The starting design is a 113-residue nanobody set against riboflavin kinase from Candidatus Roizmanbacteria. The structures here are computed, and each verdict rests on a predicted score for the interface, with no affinity ever measured.

Target sequence: MTTFTSHQIKGRGRARKLGYPTINLEIPENLDLKEGVYGVQFMVDEKKYLGAMHYGPSPTFNDEEKTLEVFLIDLKDKAIPETNGKTLRINILKYLREILSFKDIDKLTNQIIEDIREIISLKDD

Starting nanobody, numbered sequentially rather than by an antibody scheme: DVQLQASGGGSVQAGGSLRLSCVASQNVSSFYFLGWYRQVPGSQRERVALIGFAAAHYAGSVEGRFTISRDNAKNSIYLQMNNLKPEDSAVYYCRAVDIYDYWGQGTQVTVSS

Predicted starting complex, target first:
């Protein structure tokens, strides 16, 4: 069971497909994870959220620098939490898949929907 | 249960404009994706416009002419269609996605030359 803490860092400001807001995290020095997409529990200010975590190089911008990013998926009518200057705790729930590069926005969208559905199903178990 | 009601279609001459509307039975801000798709008989539905949190994506054939937008206060999404061409004639469907996939009933757009 992998749990770690981190804090938000400033992203590169690059345009992302679909423009989804993500929380960019400093990569802990002792992080022992394979690159990929994970379902996670994200915790800040004693509140818990479900998220999709991306760990590895960004395939969209041909960047070789590794990033650690979380997209919160269970915000339904909630505001995005304030994360600047706060300790963030990540609990890894499941490895979902490798990082994929999509040229077709429709395929990217469908993969994101599948990821979300899989992560939500973890909450019910 | 989420319902989407599409409207605003009709007949227009080439070069004209139409604005499609889609009213959702819940807050449109609660969906991960919102979009407009179109279908001509005998073909699959194709994406016209898709919007997530901040960015919109358009089919190449409509880019620069069509604009997707949303109004959270009215629980609505819109497609502003300018400089319409006969090849834009189709049934247009709005789409909203959370853990489920919801579609409107469609609204017909007919562009005459």
């Amino acid at each position: 069971m992998t749990t770690f803490t981190s804090h938000q860092i400033k992203g590169r400001g690059r345009a992302r497909k679909l423009g989804y807001p993500t929380i960019n995290l400093e990569i802990p020095e002792n992080l022992d994870l394979k690159e990929g997409v994970y379902g996670v529990q994200f915790m800040v200010d004693e509140k818990k959220y479900l998220g999709a975590m991306h760990y590895g190089p960004s395939p969209t911008f041909n960047d070789e620098e590794k990033t650690l990013e979380v997209f919160l998926i269970d915000l339904k009518d909630k505001a995005i939490p304030e994360t600047n200057g706060k300790t963030l705790r990540i609990n890894i729930l499941k490895y979902l898949r490798e990082i994929l590069s999509f040229k077709d926005i429709d395929k990217l969208t469908n993969q994101i929907i599948e990821d979300i559905r899989e992560i939500i199903s973890l909450k019910d178990d | 249960d989420v319902q989407l009601q599409a409207s605003g279609g009709g007949s227009v001459q080439a070069g004209g404009s139409l604005r499609l509307s889609c009213v959702a039975s819940q807050n449109v801000s609660s969906f991960y994706f919102l979009g407009w798709y179109r279908q001509v008989p005998g073909s699959q539905r194709e994406r016209v416009a898709l919007i997530g949190f901040a960015a919109a994506h358009y089919a190449g054939s409509v880019e620069g002419r069509f604009t997707i937008s949303r109004d959270n206060a009215k629980n609505s999404i819109y497609l502003q269609m300018n400089n319409l061409k006969p090849e834009d004639s189709a049934v247009y469907y709005c789409r909203a996605v959370d853990i489920y996939d919801y579609w409107g009933q469609g609204t017909q757009v007919t562009v005459s030359s």

In CDR1, the nanobody's Tyr32 hydrogen bonds to the backbone of target Ile73 and lies against Ile116, while Phe33 rests on target Leu18 and the helical residues Thr109, Ile112 and Ile113. In CDR2, Phe53 covers target Tyr20, Pro21 and Phe71. Framework Arg47 forms a salt bridge with target Asp106, and CDR3 reaches target Ile113 and Arg117.

Every mutation is in the nanobody, and the residues it is said to touch are the target's. Each mutant is compared with the parent sequence, meaning the best design so far.

## Positions 50, 53, 95 and 99

Leu50 rests on Thr109, Phe53 covers Tyr20, Pro21 and Phe71, Arg95 grazes Asn110 and Ile113, and Ile99 makes a backbone hydrogen bond to Arg117. What follows from Leu50→Ala, Phe53→Gly, Arg95→Pro and Ile99→Val together?

Result: The mutant scores below the parent sequence and has no reliable pose. Lost hydrophobic surface in CDR2 is a plausible cause, though the four mutations cannot be separated.

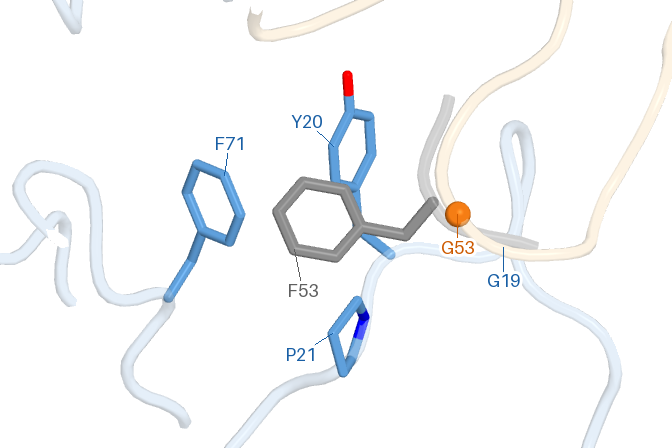
Phe53→Gly overlaid on the parent pose near target Tyr20, Pro21 and Phe71, with the old side chain gray, the new orange and target residues blue. Here and below, any dashes link polar atoms that lie close in one sampled model; the text follows the consensus of the predictions, so the two can differ.

## Positions 33, 55 and 95

Phe33 sits on Leu18, Thr109, Ile112 and Ile113, Ala55 touches Leu18, and Arg95 skims the helix. How do Phe33→Ile, Ala55→Lys and Arg95→Ile fare?

Result: The calculation disfavors the trio and cannot place the nanobody with confidence. A smaller residue at 33 or a charge beside Leu18 could each contribute.

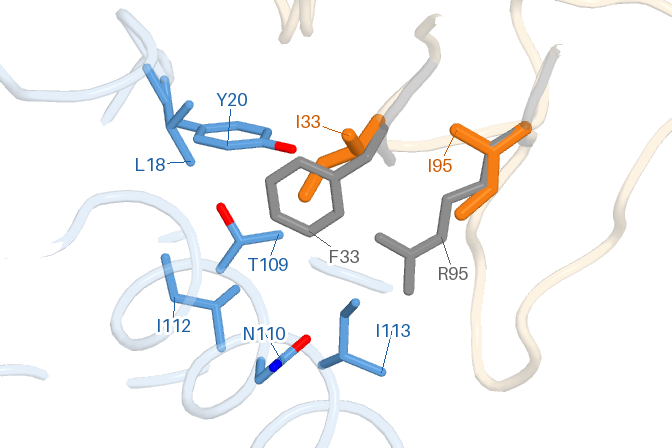
Phe33→Ile and Arg95→Ile overlaid on the parent pose near target Thr109, Asn110 and Ile113.

## Positions 53, 55, 57 and 101

Phe53 lies on Tyr20, Pro21 and Phe71, Ala55 on Leu18 and His57 on Ile105, while Asp101 just reaches Arg117. What do Phe53→Arg, Ala55→Gly, His57→Asn and Asp101→Val do?

Result: They are predicted to diminish binding, and the pose becomes uncertain. Three residues touching nonpolar surface turn smaller or more polar, which may explain it.

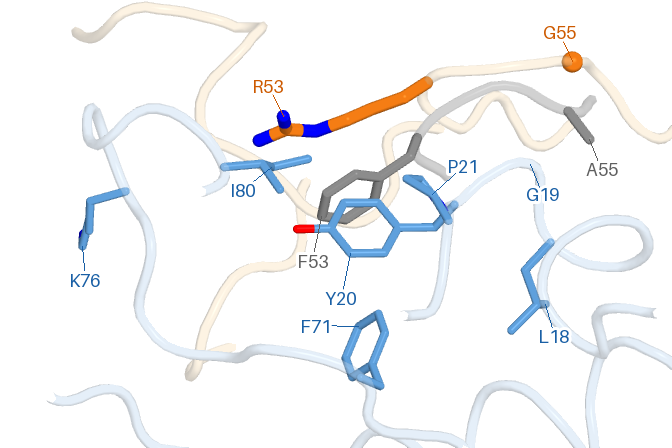
Phe53→Arg and Ala55→Gly near target Leu18, Tyr20, Pro21 and Phe71.

## Lysine at 33

Phe33 is surrounded by Leu18, Thr109, Ile112 and Ile113. Can Phe33→Lys, with its long hydrocarbon stem, fill the same place?

Result: This mutant scores far below the parent sequence, with no dependable pose. The greasy patch probably wants a broad nonpolar face and offers a charged tip nothing to pair with.

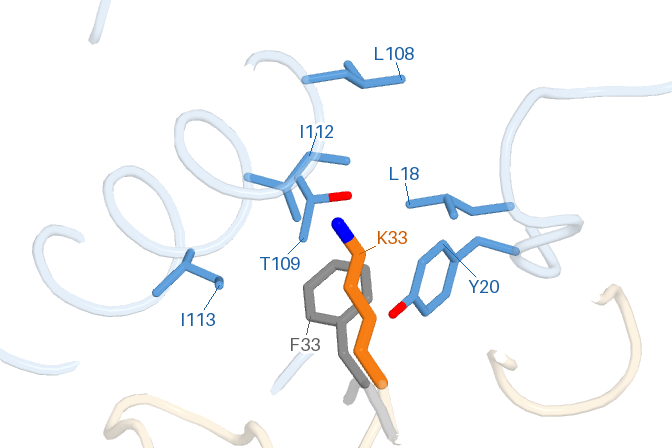
Phe33→Lys overlaid on the parent pose near target Leu18, Thr109, Ile112 and Ile113.

## Aspartate at 33

Phe33→Asp puts a short acid in place of the ring on those same four residues. Does the opposite charge behave differently?

Result: It is predicted to be very harmful, and again no trustworthy pose emerges. Since both charges fare badly, the site appears to need hydrophobic packing.

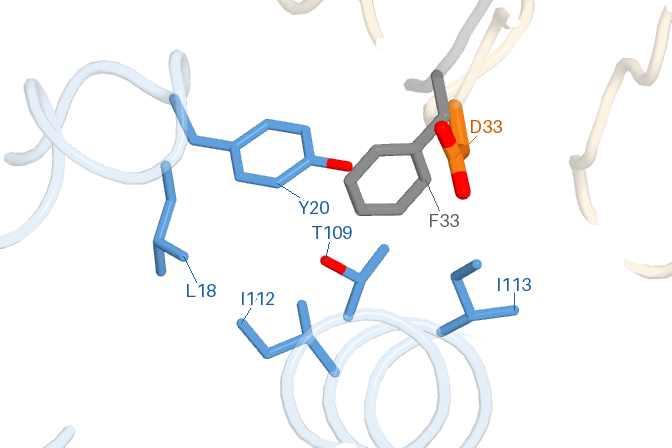
Phe33→Asp near target Leu18, Thr109, Ile112 and Ile113.

## Arginine at 32

Tyr32 leans on Ile73 and Ile116 and hydrogen bonds to the Ile73 backbone. What happens with Tyr32→Arg, another hydrogen bond donor?

Result: The mutation is disfavored by the calculation and leaves the pose unresolved. A flexible, charged chain likely cannot match tyrosine's rigid ring and well-placed hydroxyl.

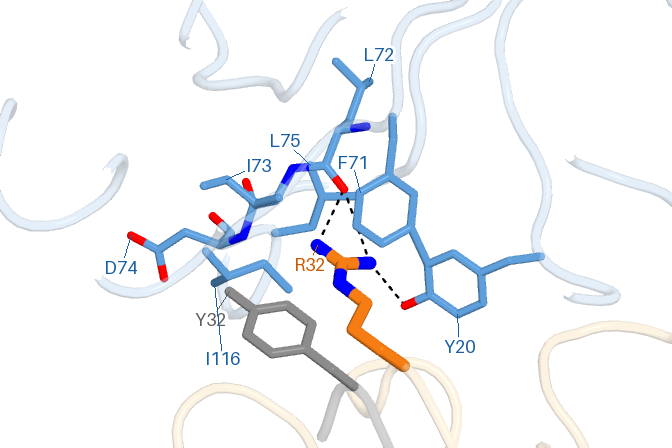
Tyr32→Arg near target Ile73, Asp74 and Ile116.

## Isoleucine at 52

Gly52 in CDR2 only brushes Leu18. How does the interface respond to the branched side chain of Gly52→Ile?

Result: The mutation is predicted to boost binding and joins the parent sequence. The pose shifts, and Ile52 settles against Ile105, Leu108 and Thr109. Nanobody Ile51 gains Leu18 and Phe53 gains Ile112 and Ile116, while Arg47 loses its packing against Asp106. The isoleucine seems to cover nonpolar helix surface that glycine could not reach.

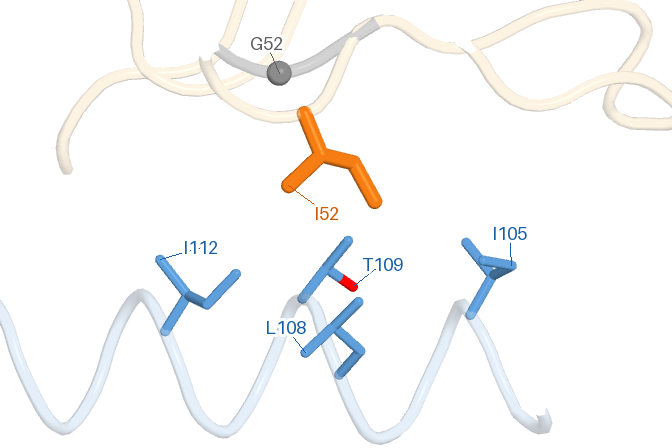
Gly52→Ile near target Ile105, Leu108 and Thr109, with the old nanobody overlaid on the new pose.

## Arginine at 30

Ser30 in CDR1 has no lasting contact with the target. Does Ser30→Arg matter?

Result: The mutant scores above the parent sequence and replaces it. Arg30 makes no steady contact either, so the contacts do not explain the gain.

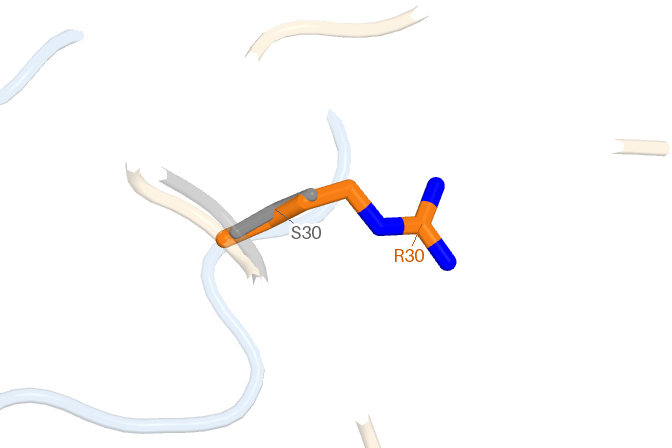
Ser30→Arg, with no target residue close enough to draw.

## Phenylalanine at 32

In the current pose, Tyr32 touches Tyr20, Ile73 and Ile116 and hydrogen bonds to the Asp74 backbone. What comes of removing just its hydroxyl with Tyr32→Phe?

Result: The change is predicted to be harmful. Phe32 keeps Tyr20 and Ile116 but trades Ile73 and the hydrogen bond for Ile112 and Ile113, both of which Phe33 loses. The hydroxyl may hold the ring toward Ile73, keeping it out of its neighbor's space.

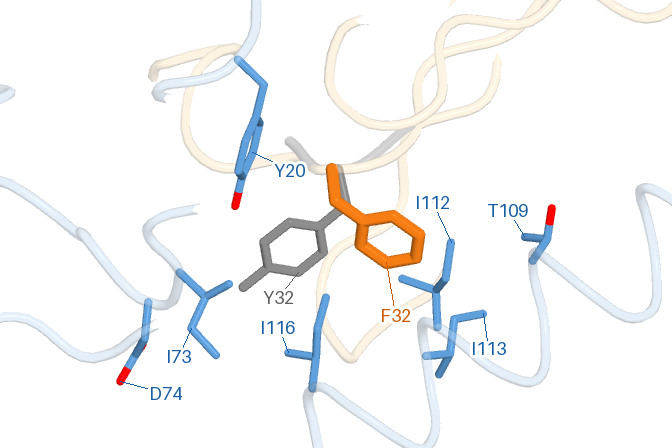
Tyr32→Phe near target Tyr20, Ile73, Asp74 and Ile116.

## Positions 28, 30, 100 and 101

Val28 and Arg30 in CDR1 and Tyr100 and Asp101 in CDR3 all lack steady target contacts. What is the effect of Val28→Ile, Arg30→Thr, Tyr100→Asn and Asp101→Pro?

Result: The calculation favors the set, and all four are carried forward. Only Thr30 finds the target, at Leu75. Elsewhere, Ile99 packs against Arg117, and framework Arg70 loses a hydrogen bond to the Gly19 backbone. The added packing or altered loop shapes may help, but no single mutation can claim the credit.

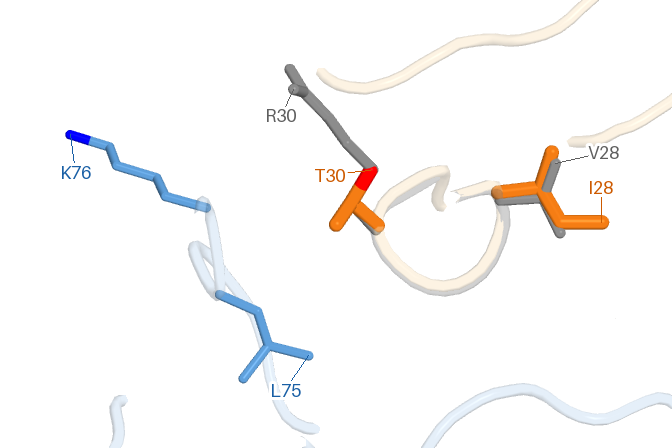
Arg30→Thr and Val28→Ile near target Leu75 and Lys76.

## Positions 30, 52 and 99

Thr30 touches Leu75, Ile52 meets Leu108 and Thr109, and Ile99 lies along Ile113, Ile116 and Arg117. Where do Thr30→Arg, Ile52→Gly and Ile99→Val leave the design?

Result: It scores far below the parent sequence. Arg30 merely grazes Lys76, Gly52 leaves the helix, and Val99 keeps only Arg117, with a backbone hydrogen bond. Reduced helix coverage is a likely cause, consistent with the earlier gain from Ile52 alone.

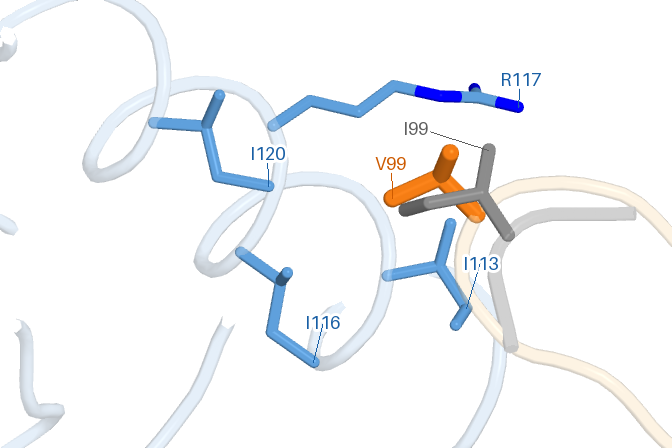
Ile99→Val near target Ile113, Ile116 and Arg117.

## Positions 31, 32 and 52

Phe31 skims Tyr20, Tyr32 packs among Tyr20, Ile73 and Ile116 while bonding to Asp74, and Ile52 rests on Leu108 and Thr109. How do Phe31→Tyr, Tyr32→Asp and Ile52→Val compare?

Result: The combination is predicted to diminish binding sharply, and no convincing pose is found. Losing Tyr32 is a reasonable suspect given its other substitutions, although it is not isolated here.

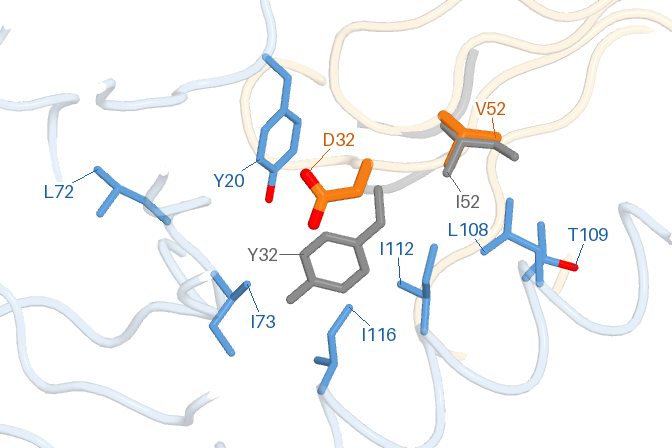
Tyr32→Asp and Ile52→Val overlaid on the parent pose near target Ile73, Leu108, Thr109 and Ile116.

## Glutamate at 31

Phe31 makes only glancing contact with Tyr20. What does Phe31→Glu do at this edge of the interface?

Result: It is disfavored by the calculation. Glu31 grazes Tyr20 just as lightly, but Tyr32 loses its hydrogen bond and Ile99 its packing on Arg117, while Arg47 and Leu50 gain helix contacts. The effect looks indirect, perhaps through the shape of CDR1.

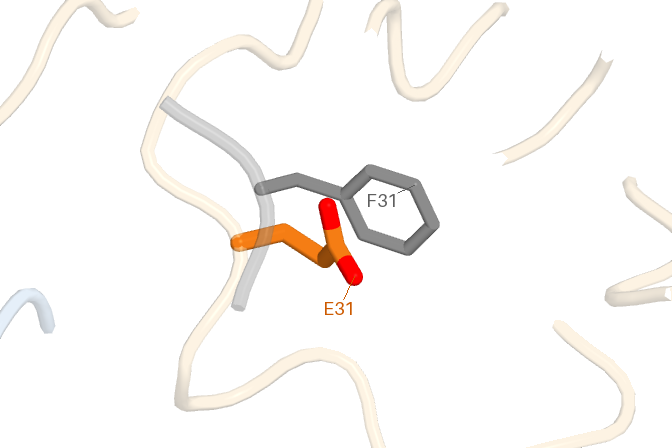
Phe31→Glu, with no target residue near enough to show.

## Positions 32, 53, 98 and 99

Tyr32 touches Tyr20, Ile73, Asp74 and Ile116, and Phe53 spans Tyr20, Phe71, Ile112 and Ile116. Asp98 brushes Ile113, and Ile99 covers Ile113, Ile116 and Arg117. What results from Tyr32→His, Phe53→Ile, Asp98→Glu and Ile99→Lys?

Result: The mutant is strongly disfavored by the calculation. His32 moves onto Ile112 and Ile113, and Phe33 loses both, echoing Phe32. Ile53 gives up Ile116, and Lys99 touches only Ile120. Glu98 bonds to the Asp74 backbone but brings two negative charges close. Disturbed packing and repulsion may both contribute.

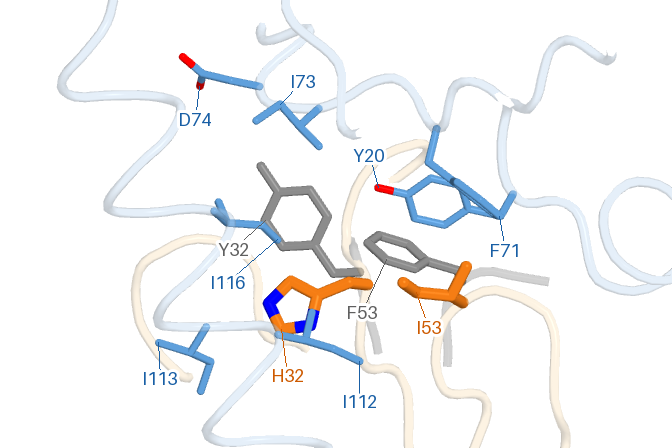
Tyr32→His and Phe53→Ile near target Tyr20, Phe71, Ile112 and Ile116.

## Glycine at 33

Phe33 now rests on Thr109, Ile112 and Ile113. What if Phe33→Gly removes the side chain without adding a charge?

Result: The mutant falls far below the parent sequence in score. Gly33 has no steady contact, and although Ile52 picks up Ile112, Val97 picks up Ile113 and Asp98 forms a salt bridge with Lys76, these do not compensate. The ring's own packing appears to matter.

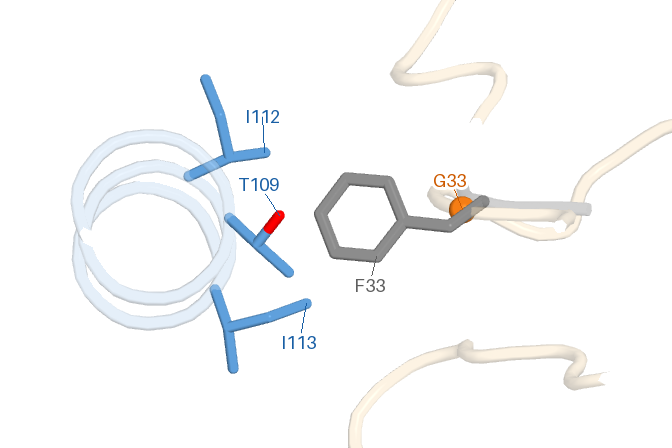
Phe33→Gly near target Thr109, Ile112 and Ile113.

## Glycine at 97

Val97 in CDR3 lightly touches Ile113. How does the same kind of truncation, Val97→Gly, play out?

Result: It is predicted to be harmless, scoring about level, and the parent sequence stays. Gly97 makes no steady contact. Thr30, Arg47 and Leu50 gain contacts, while Phe33 and Ile52 each lose one and Tyr32 loses its hydrogen bond. These shifts may cancel, and valine seems to contribute little.

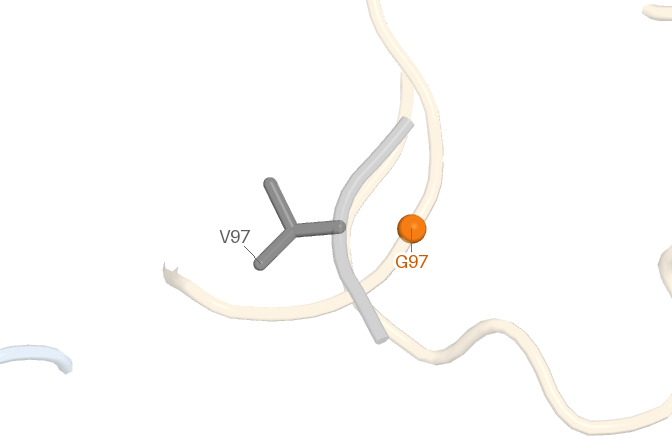
Val97→Gly, with the old nanobody overlaid on the new pose and no target residue close enough to draw.

## Positions 29, 30 and 54

Ser29 grazes Tyr20, Pro21 and Ile80, Thr30 touches Leu75, and Ala54 skims Leu18, Tyr20 and Thr22. What do the larger side chains of Ser29→Tyr, Thr30→Met and Ala54→Met bring?

Result: Together they are predicted to be helpful, and all three are kept. Tyr29 packs against Pro21, Leu75 and Ile80 and hydrogen bonds to the Lys78 backbone. Met30 lies on Lys76 and Met54 on Thr22, while Phe53 loses Ile116. Fuller coverage of the interface rim probably helps, though each mutation's share is unknown.

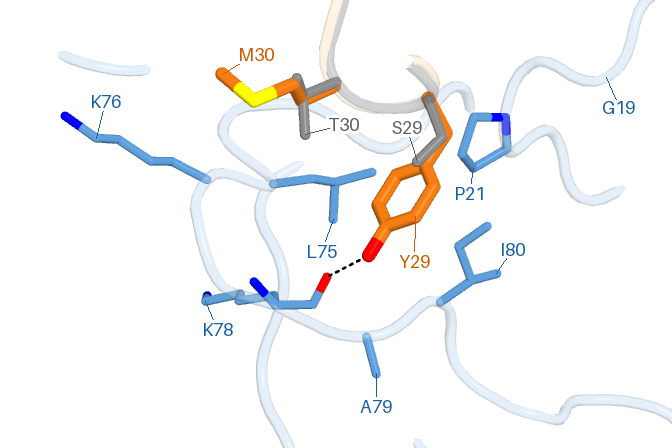
Ser29→Tyr and Thr30→Met near target Pro21, Leu75, Lys76, Lys78 and Ile80.

## What this target wants

That mutant is the best overall, scoring far above the starting design with a confidently predicted interface. It carries Val28→Ile, Ser29→Tyr, Ser30→Met, Gly52→Ile, Ala54→Met, Tyr100→Asn and Asp101→Pro.

Final nanobody: DVQLQASGGGSVQAGGSLRLSCVASQNIYMFYFLGWYRQVPGSQRERVALIIFMAAHYAGSVEGRFTISRDNAKNSIYLQMNNLKPEDSAVYYCRAVDINPYWGQGTQVTVSS

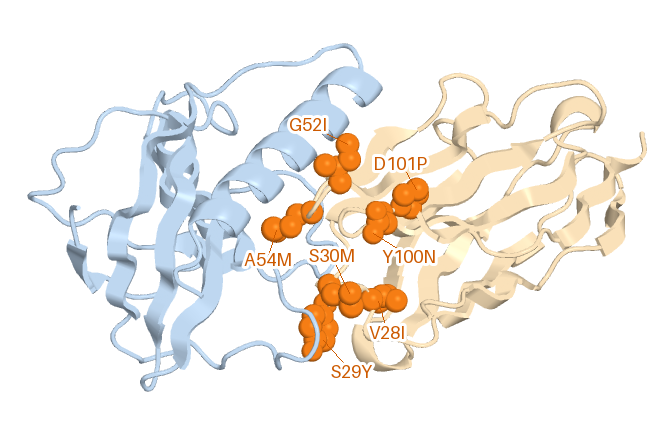
The final complex, with the target pale blue, the nanobody pale orange and side chains that differ from the start as orange spheres.

The predictions favor hydrophobic coverage of the target's helical face from Ile105 to Ile116. The clearest evidence is for nanobody Phe33 on Thr109, Ile112 and Ile113, and for Ile52 on Leu108 and Thr109. At position 32 they favor tyrosine, with its ring among target Tyr20, Ile73 and Ile116 and its hydroxyl able to reach the backbone.

Evidence from grouped mutations also supports an aromatic ring at 53 over target Tyr20 and Phe71, an isoleucine at 99 along the helix, and larger uncharged residues at 29, 30 and 54 around the rim. Position 97 tolerates losing its side chain.

The predictions argue against a charge or glycine at 33, any of the tested replacements for Tyr32, and glutamate at 31. Shrinking the nonpolar residues at 52, 53 and 99, or placing an acid beside target Asp74, also looks risky, though these changes appear only in combination.